The target is a DUF4402 domain-containing protein from Luteitalea sp.

Target sequence: MSLVMRRNTLQWLLVGVLALIPGMTTAQSGIVVLDTPCRLVDTRGDGERTGIVTVGTPRFFDLNVAGLSTGQGGDTECTGLPGPGGGTDWVVNITVTGFSANGALKVWGSDGGEPSTSIINYSAGHSPSVANGAIVKGCRHECVFFGDIRVRALGSPTHVIIDVVGYLPN

Starting binder sequence: DAFERLARLFRDALQYVKENGDEPAPIIAGKMRLVIRAMRDTPEARKLLEIVKEGANLENKDFRRLVEESEALLAQ

Every structure and every effect on binding described here comes from computation, not from measurement.

## Mutant 1

What do Leu9→Gln in helix 1 and Ile27→Phe in helix 2 do to the starting binder?

Together they are predicted to boost binding greatly. Gln9 touches the target's Glu142 and Phe145, as leucine did. Ile27 reached only the target's Arg49, whereas the larger ring also meets Phe60, Phe61, Asp62, Phe145, Phe146 and Gly147. The binder's Asn20 and Glu23 also gain hydrogen bonds to the target's Thr57 and Thr54, respectively. An aromatic ring plausibly suits this phenylalanine-rich surface, though the pairing prevents crediting either swap alone. This mutant becomes the parent sequence.

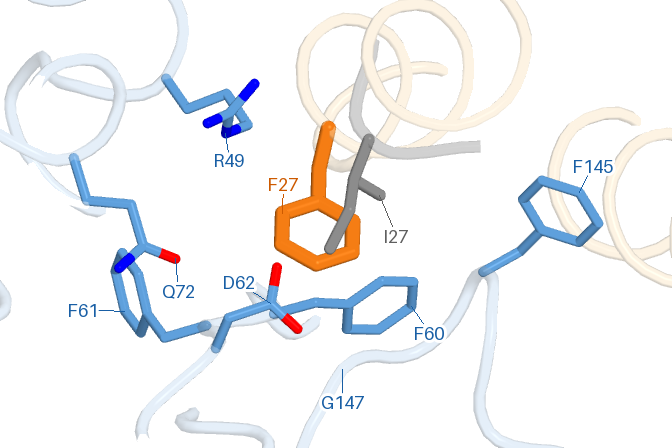
Ile27→Phe, with the old side chain gray, the new one orange and target residues blue, including Arg49, Phe60, Phe61 and Phe145. Dashes in these pictures mark polar contacts in a single prediction; the discussion ignores those that don't recur across predictions.

## Mutant 2

How does Pro24→Asn, in the loop before helix 2, affect the binder?

It is predicted to boost binding. Proline rested against the target's Thr57 and Phe60. Asparagine keeps the Phe60 contact and hydrogen-bonds to the backbone of Pro58 and Phe60, which proline's side chain cannot do. That gain apparently outweighs the loss of the binder's Asn20 bond to Thr57 and the new proximity of its Asp12 to the target's like-charged Glu142. Asn24 joins the parent sequence.

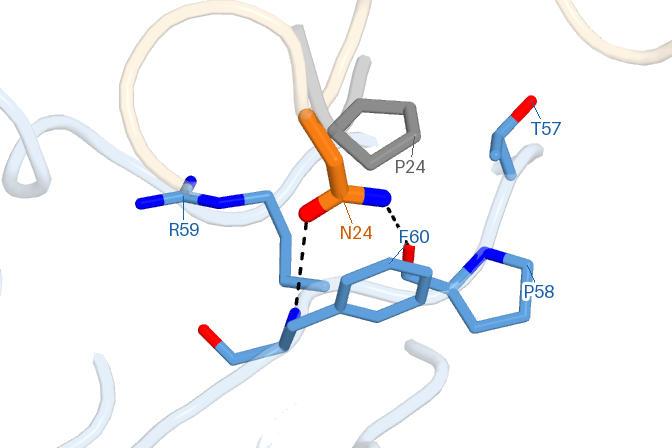
Pro24→Asn beside the target's Thr57, Pro58, Arg59 and Phe60.

## Mutant 3

What follows from Arg33→Asn in helix 2?

Predicted binding is essentially unchanged. Neither side chain makes lasting contact with the target, so removing the charge probably costs the interface nothing. The parent sequence keeps Arg33.

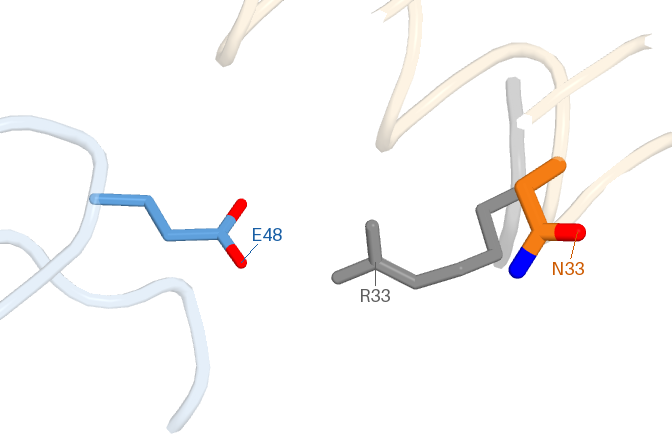
Arg33→Asn, shown with the target's Glu48.

## Mutant 4

What happens with Phe27→Leu in helix 2?

This swap is predicted to diminish binding. Leucine still reaches the target's Arg49 and Phe60 but loses Phe61, Asp62, Phe145, Phe146 and Gly147. Hydrophobicity alone seems insufficient here: the broad, flat ring spans a surface that leucine cannot. Phe27 stays.

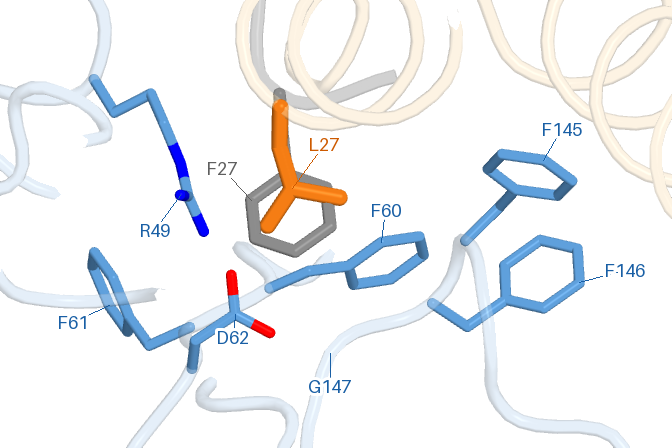
Phe27→Leu among target residues including Arg49, Phe60, Phe61, Asp62 and Phe145.

## Mutant 5

How does the binder respond to Phe10→Leu in helix 1?

The swap is predicted to boost binding greatly. Both residues lie against the target's Phe145, so the visible difference is nearby. The binder's Leu6 now meets the target's Val144 and Phe145, and its Gln9 hydrogen-bonds to the Val144 backbone. A smaller hydrophobic side chain may let helix 1 settle more snugly against this target loop. The parent sequence takes Leu10.

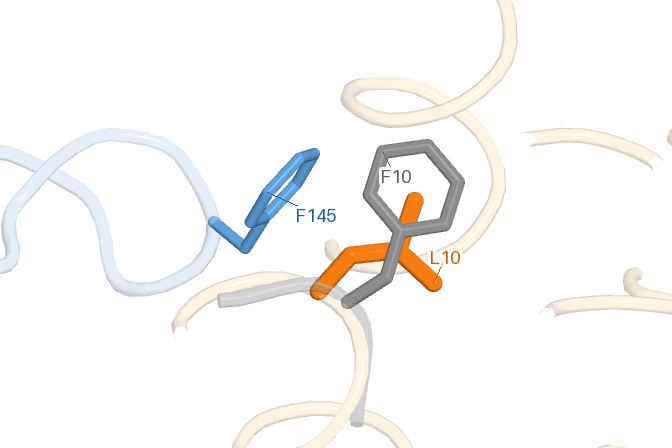
Phe10→Leu next to the target's Phe145.

## Mutant 6

What is the effect of Glu23→Gln in the binder's loop?

Binding is predicted to stay about level. Glutamine reproduces glutamate's hydrogen bond to the target's Thr54 and its contacts with Thr57 and Arg59. The negative charge therefore seems dispensable, even beside an arginine. Glu23 remains.

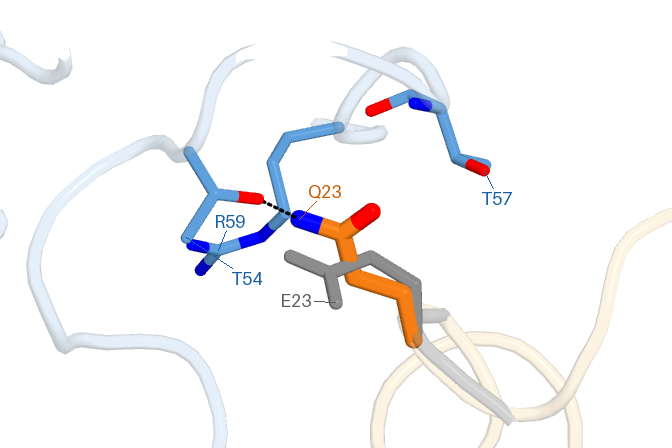
Glu23→Gln with the target's Thr54, Thr57 and Arg59.

## Mutant 7

What comes of combining Gln9→Ile in helix 1 with Arg65→Ala in helix 4?

The pair leaves predicted binding much as it was. Isoleucine still touches the target's Glu142 and Phe145 but cannot hydrogen-bond to Val144, and the binder's Leu6 also loses touch with Val144. Alanine gives up Arg65's salt bridge to the target's Glu48. Neither polar link appears essential, although the swaps could offset each other. Neither is kept.

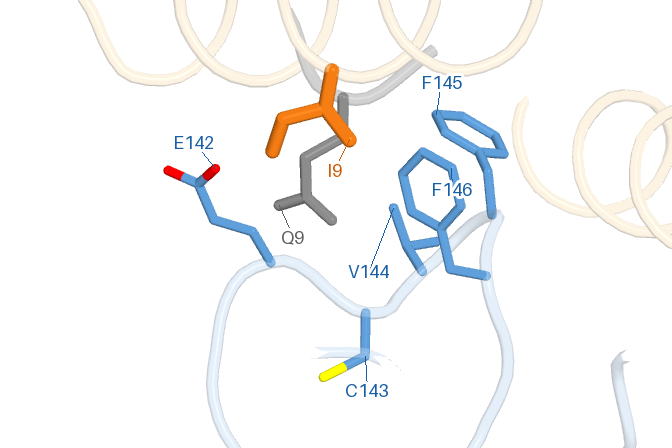
Gln9→Ile beside the target's Glu142, Val144 and Phe145.

## Mutant 8

How does Asn24→Gln in the loop fare?

It is predicted to diminish binding sharply. Glutamine retains the hydrogen bond to the backbone of the target's Pro58 and touches Arg59 and Phe60, but the bond to the Phe60 backbone disappears. The amide chemistry is the same, so the extra methylene probably puts it out of register with the target's backbone. Asn24 stays.

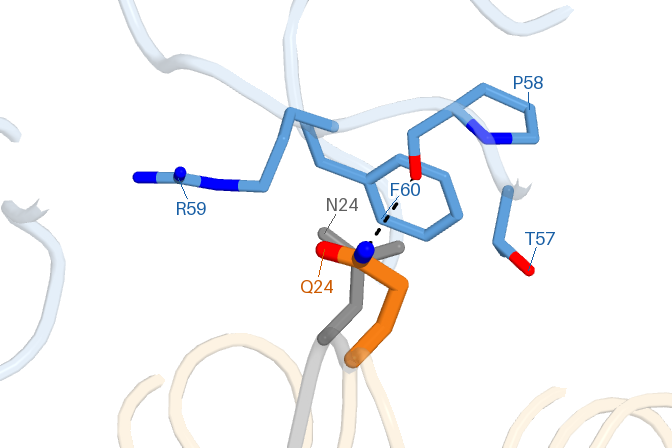
Asn24→Gln with the target's Thr57, Pro58, Arg59 and Phe60.

## Mutant 9

What do the neighboring loop swaps Glu23→Lys and Asn24→Glu produce?

Together they are predicted to diminish binding severely. Lys23 loses hold of the target's Thr54, Thr57 and Arg59, perhaps repelled by the arginine. Glu24 touches the target's Phe60 but makes neither backbone hydrogen bond; its carboxylate has no hydrogen to donate. The binder's Phe27 also parts from the target's Phe61. Mutant 8 makes position 24 a likely contributor, but the two effects cannot be separated. Both swaps are dropped.

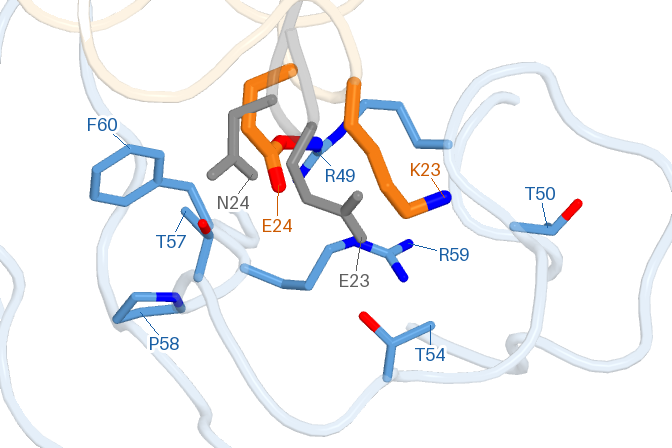
Asn24→Glu and Glu23→Lys near target residues including Thr54, Thr57, Pro58, Arg59 and Phe60.

## Mutant 10

What does Met32→Lys in helix 2 do?

The swap is predicted to diminish binding greatly. Lysine touches the target's Phe145 just as methionine did, so the contacts say little about why. A likely cost is placing a charged group, which prefers water, in the hydrophobic lining around that ring. Met32 is retained.

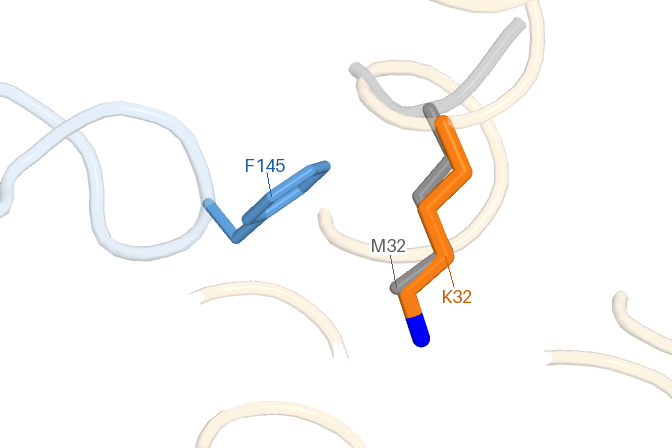
Met32→Lys beside the target's Phe145.

## Mutant 11

How does Glu23→Asp in the loop compare with the parent sequence?

Predicted binding hardly moves. The shorter aspartate keeps the target's Thr57 but loses Arg59 and the hydrogen bond to Thr54, suggesting that these interactions contribute little. The swap is not carried forward.

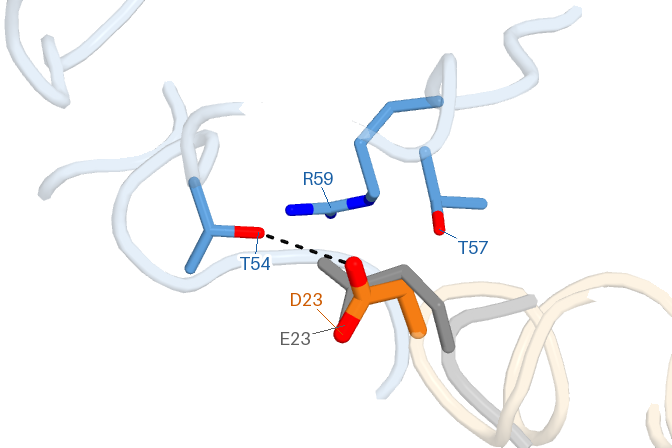
Glu23→Asp with the target's Thr54, Thr57 and Arg59.

## Mutant 12

What results from Leu6→Met in helix 1?

No appreciable change in binding is predicted. Methionine covers the target's Val144 and Phe145 as leucine does, so either medium-sized hydrophobic side chain seems to serve. Leu6 remains.

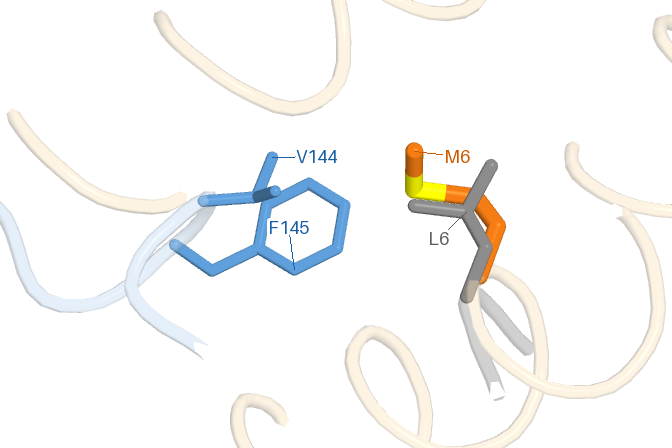
Leu6→Met against the target's Val144 and Phe145.

## Mutant 13

What is the consequence of Ala13→Met in helix 1?

It is predicted to diminish binding substantially. Alanine sits against the target's Phe145 and Phe146, and methionine additionally reaches Phe60. Meanwhile the binder's Ile28 shifts from Phe60 to Phe145, and its Pro26 and Arg65 lose the target's Glu48. The added bulk probably wedges into an already tight spot and displaces the binder, so extra contact need not mean a better fit. Ala13 stays.

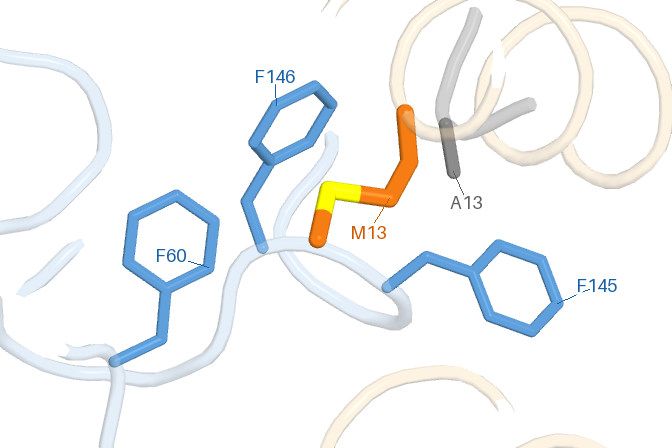
Ala13→Met among the target's Phe60, Phe145 and Phe146.

## Mutant 14

What happens when Arg33→Gln in helix 2 accompanies Arg65→Ala in helix 4?

Binding is predicted to hold roughly steady. Position 33 has no persistent target contact either way, and alanine again removes the salt bridge to the target's Glu48. Together with mutant 7, this suggests that the bridge is expendable. The parent sequence keeps both arginines.

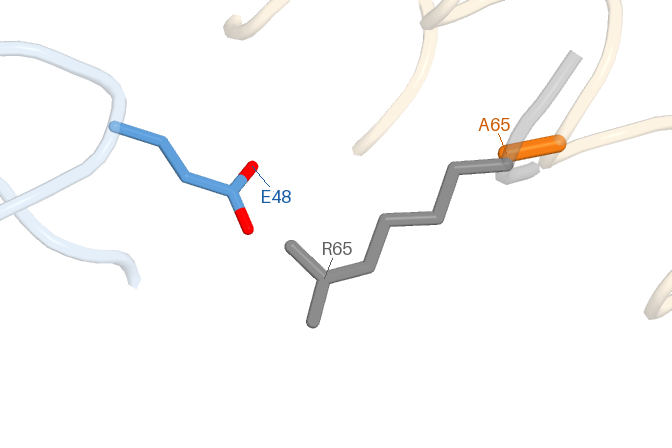
Arg65→Ala, shown with the target's Glu48.

## Mutant 15

How does the binder fare with Glu23→Phe in the loop?

This mutant is predicted to diminish binding. The ring touches the target's Thr57 and Arg59 but cannot hydrogen-bond to Thr54. Aspartate lost that bond without penalty, so a likelier cause is a bulky hydrophobic group fitting poorly against these polar residues. Glu23 stays.

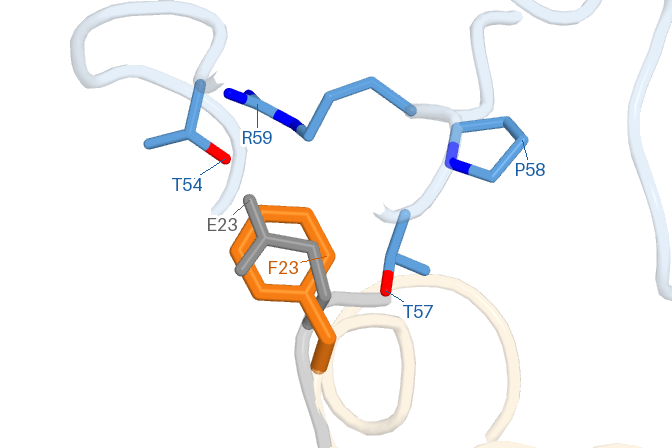
Glu23→Phe near the target's Thr54, Thr57, Pro58 and Arg59.

## Mutant 16

What do Leu10→Ser and Ala13→Ile, both in helix 1, do together?

They are predicted to diminish binding sharply. Small, polar serine only grazes the target's Phe145, which leucine covered. Isoleucine adds the target's Phe60 to alanine's contacts with Phe145 and Phe146, and the binder's Arg65 loses its salt bridge, echoing mutant 13. Lost hydrophobic cover at position 10, crowding at 13, or both could be responsible. Neither swap is adopted.

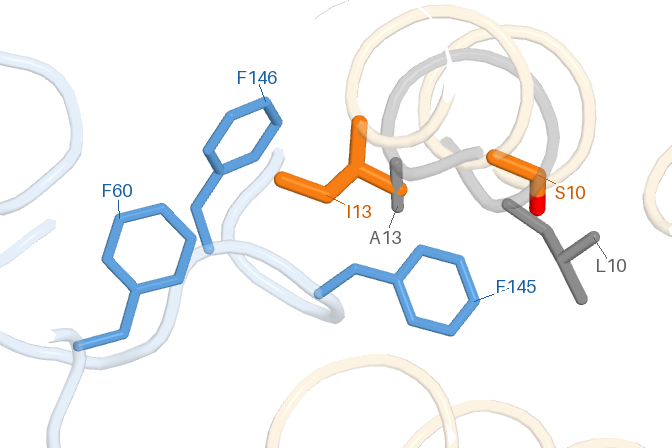
Ala13→Ile and Leu10→Ser with the target's Phe60, Phe145 and Phe146.

## Mutant 17

What difference does Val35→Leu in helix 2 make?

Predicted binding remains about the same. Leucine touches the target's Phe145 as valine did. The binder's Pro26 and Arg65 lose the target's Glu48, and its Ile28 loses Phe60, at no evident net cost. Those losses alone therefore probably do not explain mutant 13. Val35 stays.

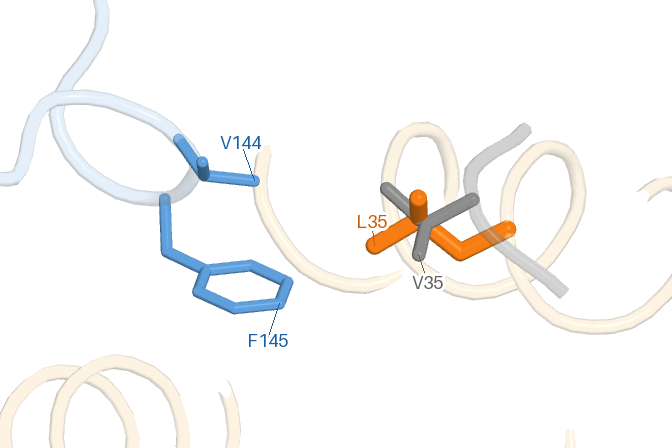
Val35→Leu beside the target's Val144 and Phe145.

## The final design

The best design is mutant 5, which carries Leu9→Gln, Phe10→Leu, Pro24→Asn and Ile27→Phe. It is predicted to bind far better than the starting binder, with a confidently modelled interface.

Final binder sequence: DAFERLARQLRDALQYVKENGDENAPFIAGKMRLVIRAMRDTPEARKLLEIVKEGANLENKDFRRLVEESEALLAQ

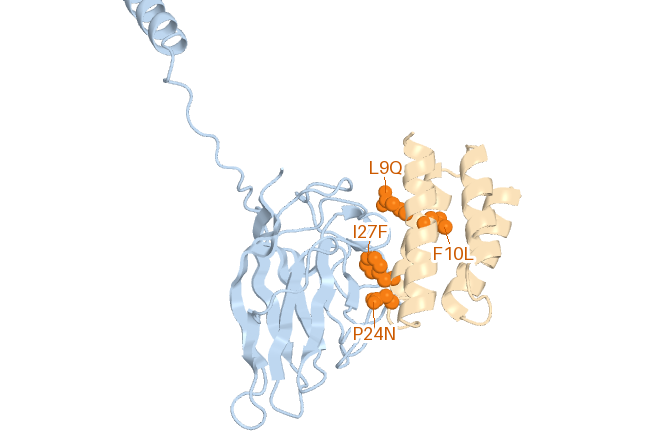
The final complex, with the target pale blue, the binder pale orange and side chains that differ from the start as orange spheres.

## What the target wants

The predictions favor a close hydrophobic fit around the target's Phe60, Phe145 and Phe146. On the binder, that means a broad aromatic ring at position 27, leucine rather than phenylalanine at 10, a small alanine at 13 and an uncharged methionine at 32. They also favor asparagine at 24, whose short amide bonds to the backbone of the target's Pro58 and Phe60. The binder's Tyr16 and Lys31 contact the target too, the lysine pairing with Asp62, but neither is varied here.

There is more latitude at binder position 6 (leucine or methionine), 35 (valine or leucine) and 23 (glutamate, glutamine or aspartate), and apparently at 9, 33 and 65. The predictions argue against bulk at 13, a longer side chain at 24, leucine in place of the ring at 27, lysine at 32 and phenylalanine at 23.